The binder in this run, a 115-residue nanobody (VHH), covered a patch of helices, strands and loops on a Knr4/Smi1-like domain-containing protein from Bacillota. Aromatic side chains lay among acidic and basic ones on this surface. Nothing was measured in the laboratory, so all structures and binding effects below are computational predictions.

Target sequence: MENLIRILNPPDKPDNTGDEKSWETFIKILGTELPSDYKKFIRTYGTGGIDNFIWILTPFDQDENINFLRRKEEISGAYMQSKQEFPKNFKHDVFPASGGILPWAFTDNGDELYWLTEGEPDQWKVVVYETRSSDYHIYSLTMTEFIYKVLTRELICDAFPEDFPSENPIFVL

Starting nanobody: QVQLVESGGGLVQAGGSLRLSCAASGFTVSDFIMAWYRQAPGKEREWVAAIDSKDDETKYADSVKGRFTISRDNAKNTVYLQMNSLKPEDTAVYYCYVQFAGSYWGQGTQVTVSA

Co-folded model of the target and the binder:
């Protein structure tokens, strides 16, 4: 987290960061704990997107386009429907199925960013599903490690355009 | 911004044909799963046809197999539904659909098939 903050400046007053009660309510509805780095990210950054390209789902923003539960239903619902029609292109089970994928972000190019919910939440891998090619990019990294390495260009995710990230990435609503 | 605009609906006699068009913007139609759904009065929206990304594999609901054909024209960024041998039970609002980090829908076009 400290490394990420140095390269991606948090808002002075992040919106929709939640409190202990709202986090407890959210986790109960979702049916699983989440990675500790995701919770730290939401507490630090609140609602927003990276370079207006990667949009991080947040539990507490009521905007249907960014709310975690609403977008999870939309992204996962579409995934399951397409899996029934074209199973060769849609290889994963969807949370709450055991080891299923759970969305945490999406991109302006229609990419879907998931956790692979195998094992304990802090061990969940990152999956980037590039719908355009039906390609899966799986990383043994936490969410915040993945973001950091992409923003520093230590990791090149082929799903993402060459002009992302910008030279000075920003987190804005 | 993803946008889908359907056209080509109308009134047709049973046994007739219509071709629906779905003009897409904000994405390339060949890169995504595209589909048609329909909703008859008092009924739930139902899937009709889909075309997958890249290899253009098509799938159809049993009720329309052999009568309807989904296709796309990449140069026009448009998806089509050719509807032949139309029946009164095909009367519905037809919606274009794309899977783009979730579900995205057009506003629909009315098809009415008279007996």
């Amino acid at each position: 987290m400290e490394n990420l903050i140095r390269i991606l400046n948090p808002p002075d007053k992040p919106d929709n960061t939640g409190d202990e009660k709202s986090w407890e309510t959210f986790i109960k509805i979702l049916g699983t704990e989440l990675p500790s780095d995701y919770k730290k990210f939401i507490r630090t950054y609140g609602t927003g997107g990276i370079d207006n390209f990667i949009w991080i789902l947040t539990p507490f923003d009521q905007d249907e386009n960014i709310n975690f539960l609403r977008r999870k239903e939309e992204i996962s619902g579409a995934y399951m429907q397409s899996k029934q029609e074209f199973p060769k292109n849609f290889k994963h089970d969807v949370f709450p199925a055991s080891g299923g994928i759970l969305p945490w972000a999406f991109t302006d190019n229609g990419d879907e960013l998931y956790w692979l919910t195998e094992g304990e939440p802090d061990q969940w891998k990152v999956v980037v599903y590039e719908t355009r090619s039906s390609d899966y990019h799986i990383y043994s990294l936490t969410m915040t490690e993945f973001i950091y390495k992409v923003l520093t260009r230590e990791l090149i995710c082929d799903a993402f355009p060459e002009d992302f990230p910008s030279e000075n990435p920003i987190f804005v609503l | 911004q993803v946008q889908l605009v359907e056209s080509g609906g109308g009134l047709v006699q049973a046994g007739g044909s219509l071709r629906l068009s779905c003009a897409a913007s904000g994405f390339t139609v060949s890169d995504f799963i595209m589909a048609w759904y329909r909703q008859a009065p008092g009924k739930e929206r139902e899937w009709v046809a889909a075309i997958d990304s890249k290899d253009d594999e098509t799938k159809y609901a049993d009720s329309v197999k052999g009568r309807f054909t989904i296709s796309r024209d990449n140069a026009k960024n448009t998806v089509y539904l050719q509807m032949n041998s139309l029946k009164p039970e095909d009367t519905a609002v037809y919606y274009c659909y794309v899977q783009f980090a979730g579900s995205y829908w057009g506003q629909g076009t009315q098809v009415t098939v008279s007996a």

Residues are numbered sequentially along each chain, without an antibody numbering scheme. In the starting model, the binder's CDR1 and CDR2 gathered around target F86 and F90, with CDR1 also reaching R132. CDR3 lay against the target stretch from F106 to G110 and the neighbouring helical surface. Each variant carried one substitution and was compared with its parent, the best design up to that point.

## Variant 1: position 102

G to A at position 102, in CDR3, had a strongly detrimental predicted effect on affinity, and the parent was kept. The glycine had only grazed target E74, I75, A78 and E112, yet with alanine the binder could not be placed confidently on the target. There may have been no room for a methyl group, or the loop may have needed a backbone conformation that glycine adopts more easily.

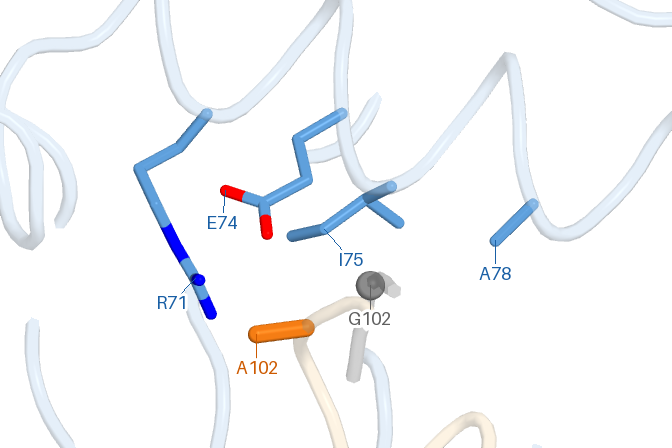
G to A at binder position 102 near target R71, E74, I75 and A78, with the old side chain in gray, the new one in orange and target residues in blue. Here and below, any dashes link polar atoms that lie close in one sampled model; the discussion ignores those that don't recur across predictions.

## Variant 2: position 31

With D to L at position 31, in CDR1, the modelled interface was likely much poorer than the parent's, and the substitution was dropped. Both side chains rested against target R132, so the contacts alone did not explain the loss. Aspartate's negative charge may have complemented the arginine in a way that leucine could not, although no salt bridge was seen.

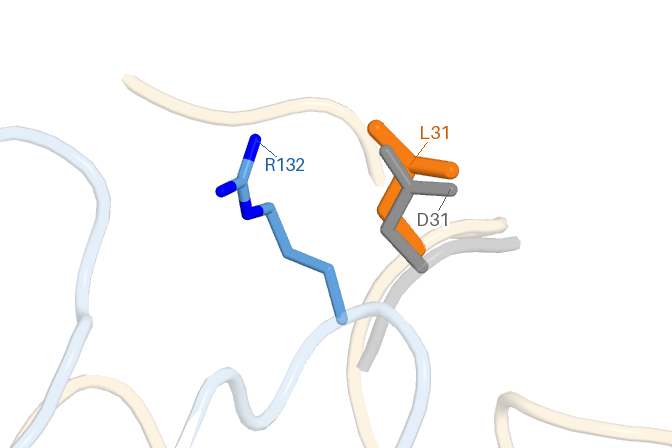
D to L at binder position 31, shown with target R132.

## Variant 3: position 100

F to W at position 100, in CDR3, left the nanobody an about equally good binder by prediction, so the parent stayed. Phenylalanine lay against target D108, N109 and G110. Tryptophan kept these contacts and also reached F106. The site apparently had room for a larger ring, but the extra contact brought no clear benefit.

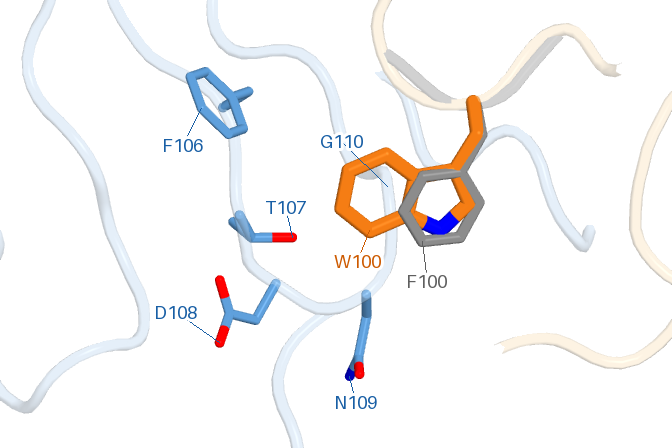
F to W at binder position 100, shown with target F106, T107, D108, N109 and G110.

## Variant 4: position 32

The binder was altered by Y in place of F at position 32, in CDR1, and its predicted grip stayed much as it was. The substitution was not adopted. Tyrosine preserved the phenylalanine's packing against target R132 and added a hydrogen bond to the backbone of N109. A hydroxyl group gives up bonds to water when it enters an interface, which may have offset the new bond.

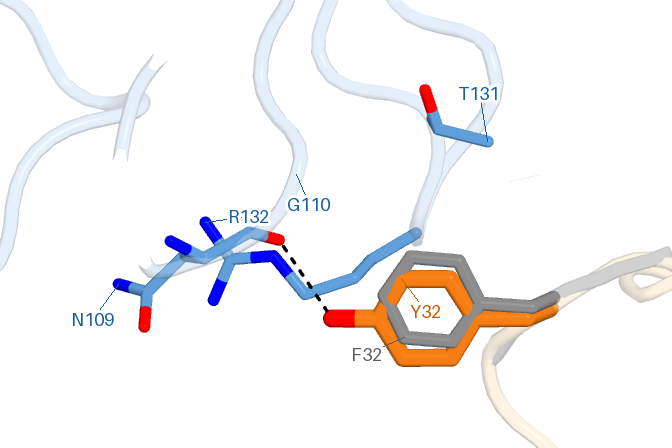
F to Y at binder position 32, shown with target N109, G110, T131 and R132.

## Variant 5: position 52

When D was changed to N at position 52, in CDR2, predicted affinity climbed, and this variant became the parent. Aspartate had packed against target F86. Asparagine did the same and also formed a hydrogen bond with N89. The amide is similar in size to the carboxylate but is neutral and can donate hydrogen bonds. Both the new bond and the removal of a charge beside an aromatic ring could have helped.

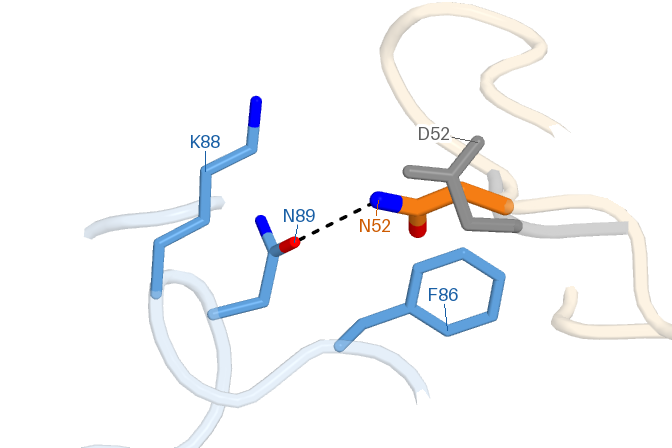
D to N at binder position 52, shown with target F86, K88 and N89.

## Variant 6: position 101

The computed effect of A to P at position 101, in CDR3, was severely detrimental, and the parent was retained. Alanine made a backbone hydrogen bond to target R71 and packed against F106 and G110. Proline kept all of this and touched E112 as well, so lost contacts could not account for the result. Its rigid ring may have strained the loop or crowded the target surface.

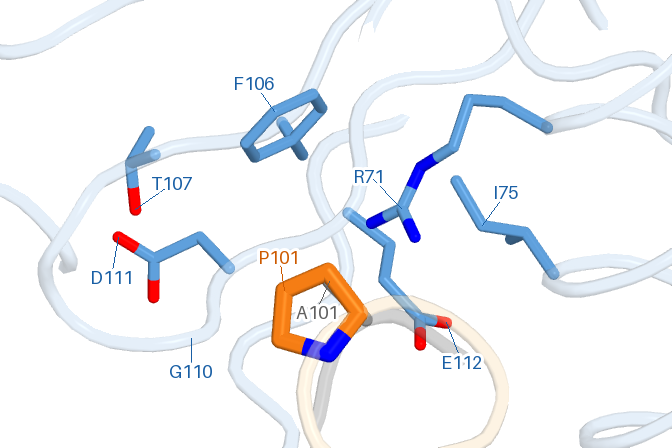
A to P at binder position 101, shown with target R71, I75, F106, T107, G110, D111 and E112.

## Variant 7: position 97

Y to H at position 97, at the base of CDR3, gave a modelled interface that was likely better than the parent's. It was carried forward together with N52. Tyrosine had only brushed target A78, and histidine had no persistent contact with the target. New contacts appeared elsewhere: binder A50 packed against target E85, and binder Q99 formed a hydrogen bond with target E112. The benefit was therefore probably indirect, with the smaller ring perhaps letting the binder settle differently.

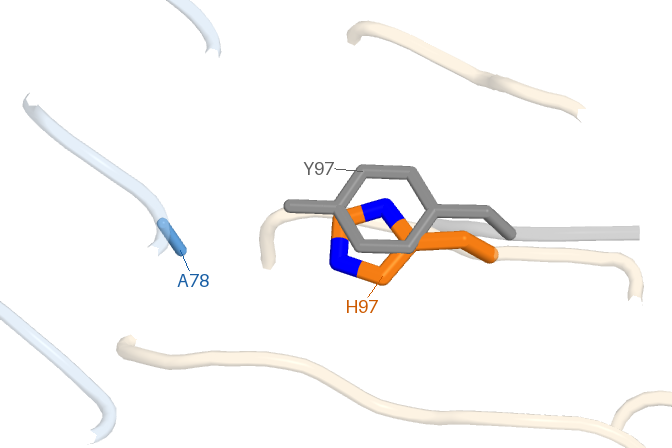
Y to H at binder position 97, shown with target A78.

## Variant 8: position 32

F to Y at position 32, now made alongside N52 and H97, left a binder predicted to be about as good as its parent, and it was set aside. In this parent the phenylalanine rested on target T131. Tyrosine instead lay against R132 and again bonded to the backbone of N109. The same hydrogen bond had now appeared in two backgrounds without a clear gain, suggesting that either ring served here.

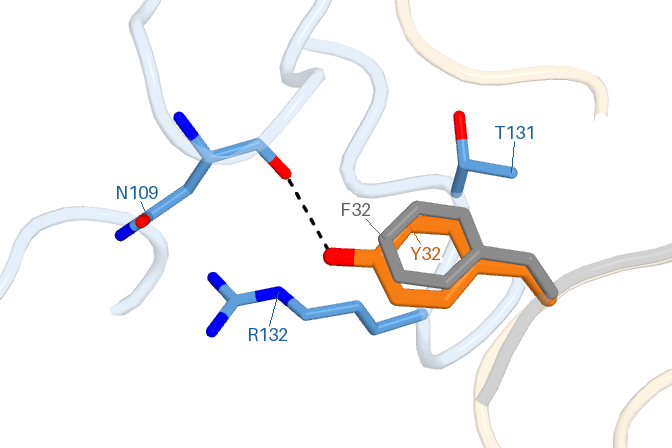
F to Y at binder position 32, shown with target N109, T131 and R132.

## Variant 9: position 102

G to A at position 102 was also tried in the current parent. The predicted grip loosened greatly, and glycine was kept. As before, its faint contacts with target E74, I75, A78 and E112 gave way to a model with no reliable binding position. The substitutions at positions 52 and 97 had evidently not eased the constraint on this part of CDR3.

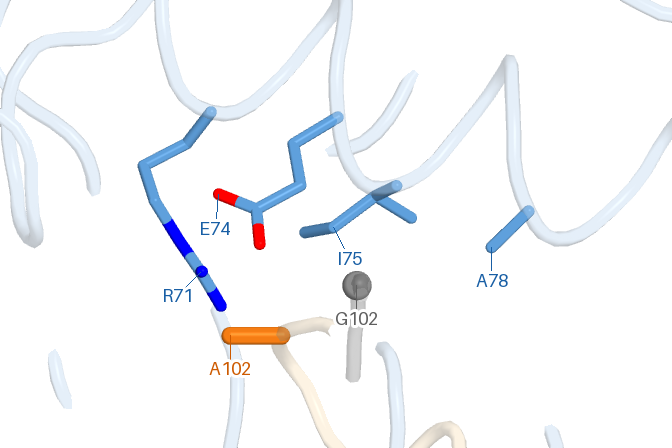
G to A at binder position 102, shown with target R71, E74, I75 and A78.

## Variant 10: position 100

With F to P at position 100, expected affinity fell sharply, and the parent stood. Phenylalanine had covered target D108, N109 and G110, whereas the proline variant had no convincing placement on the target. Proline removes the broad aromatic face that phenylalanine and tryptophan share, and it also restricts the backbone. Either change could have disrupted the fit of CDR3.

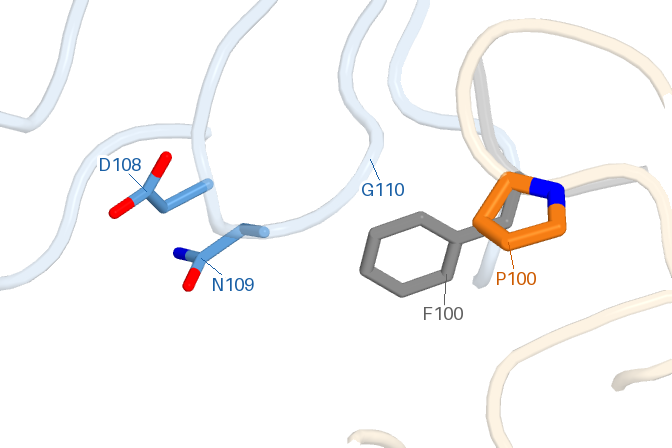
F to P at binder position 100, shown with target D108, N109 and G110.

## Variant 11: position 99

Q to S at position 99, in CDR3, was expected to have essentially no effect on affinity and was not taken forward. Glutamine packed against target A78 and F90 and formed hydrogen bonds with S82 and E112. The shorter serine made only glancing contact with A78, S82 and T131. The contacts did not explain why so much could be lost at so little cost. One possibility is that glutamine's bonds only just repaid the cost of holding a flexible polar side chain in place.

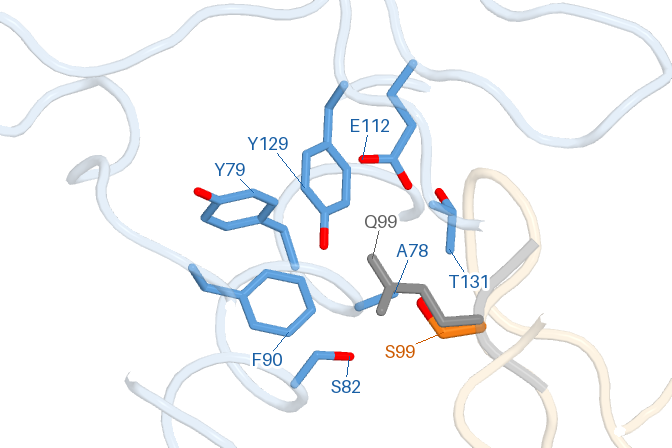
Q to S at binder position 99, shown with target A78, Y79, S82, F90, E112, Y129 and T131.

## Variant 12: position 100

After F to Y at position 100, the modelled interface was likely on a par with the parent's, so phenylalanine remained. Tyrosine covered the same target residues, D108, N109 and G110, and added a hydrogen bond to the backbone of D108. With three aromatic side chains performing alike, the shared ring packing seemed to matter more than any additional contact.

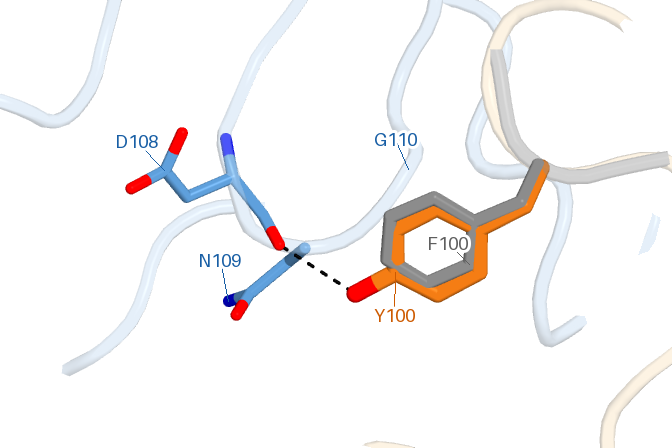
F to Y at binder position 100, shown with target D108, N109 and G110.

## Variant 13: position 102

G to K at position 102 made the nanobody a far weaker binder by prediction, and the parent was unchanged. Glycine sat close to target E74, I75, A78 and E112, and the two glutamates might have seemed natural partners for lysine. However, no dependable arrangement of the complex emerged. Since alanine had fared similarly, the likely problem was having a side chain here at all.

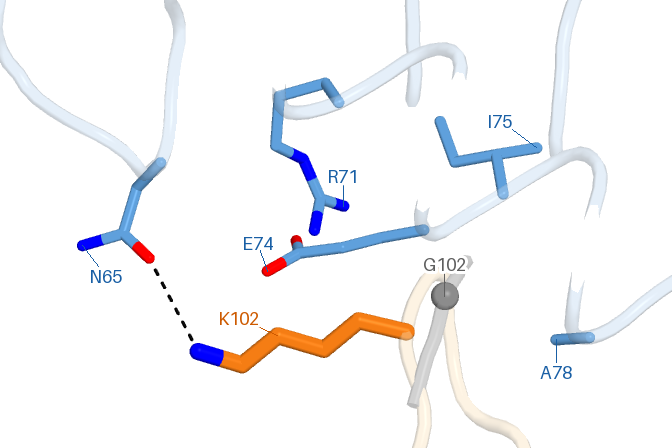
G to K at binder position 102, shown with target N65, R71, E74, I75 and A78.

## Variant 14: position 99

The substitution Q to H at position 99 tightened the binder's predicted grip, and it joined N52 and H97 in the new parent. Histidine had the same partners as glutamine, packing against target A78 and F90 and forming hydrogen bonds with S82 and E112. The gain thus did not come from new partners at this position. A flat, less flexible ring may have made the same interactions at lower cost, which would fit the earlier finding that glutamine offered little over serine.

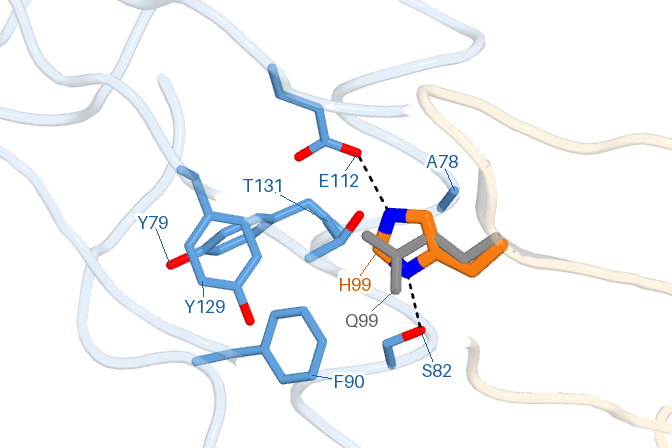
Q to H at binder position 99, shown with target A78, Y79, S82, F90, E112, Y129 and T131.

## Variant 15: position 31

Where D to V was made at position 31, computed affinity slipped, and aspartate was retained. Valine still packed against target R132, and a salt bridge appeared elsewhere, between binder E57 and target K88, without making up the loss. Two hydrophobic replacements had now fared worse than aspartate, consistent with a preference for an acidic or polar side chain beside the arginine.

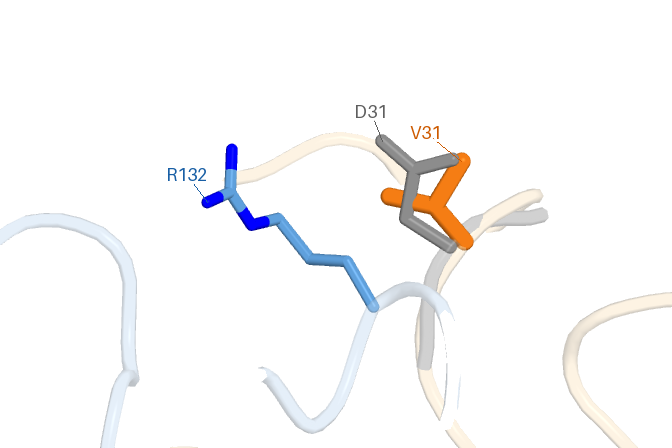
D to V at binder position 31, shown with target R132.

## Resulting design

The best design was variant 14, which combined D to N at position 52, Y to H at position 97 and Q to H at position 99. It was predicted to bind far better than the starting nanobody, and its interface was modelled with confidence.

Final sequence: QVQLVESGGGLVQAGGSLRLSCAASGFTVSDFIMAWYRQAPGKEREWVAAINSKDDETKYADSVKGRFTISRDNAKNTVYLQMNSLKPEDTAVYYCHVHFAGSYWGQGTQVTVSA

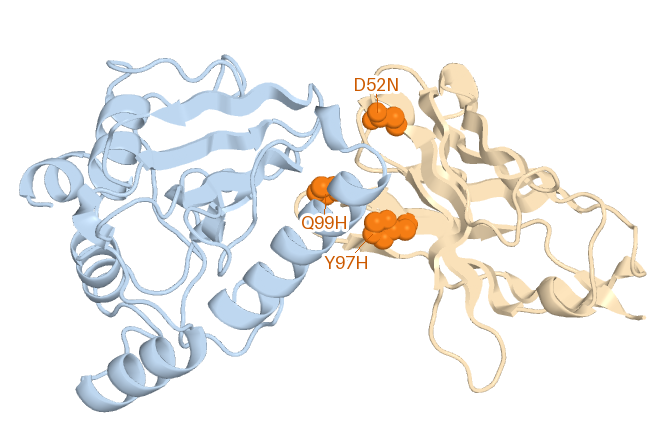
The whole final complex, with the target in pale blue, the binder in pale orange and the side chains that differ from the start as orange spheres.

## What the predictions favored

Target F86 was a hub of the final interface, contacted by binder I33, A50, N52, E57 and K59. Binder W47 and K59 formed hydrogen bonds with target E85, and binder K54 with the backbone of target S133. Of these binder positions only 52 was varied, and there the predictions favored a neutral amide able to bond with target N89. Near target R132, they favored keeping aspartate at binder position 31 and accepted either phenylalanine or tyrosine at 32.

In CDR3, they favored histidine over tyrosine at position 97, histidine at 99 between target A78, S82, F90 and E112, and an aromatic ring at 100 over target D108 to G110. Positions 101 and 102 did best with their original small residues, alanine and glycine. The changes to avoid were proline at 100 or 101, a side chain at 102, and aliphatic replacements at 31. Extra contacts alone were a poor guide, since the added hydrogen bonds from tyrosine at 32 and 100 left predicted binding about the same.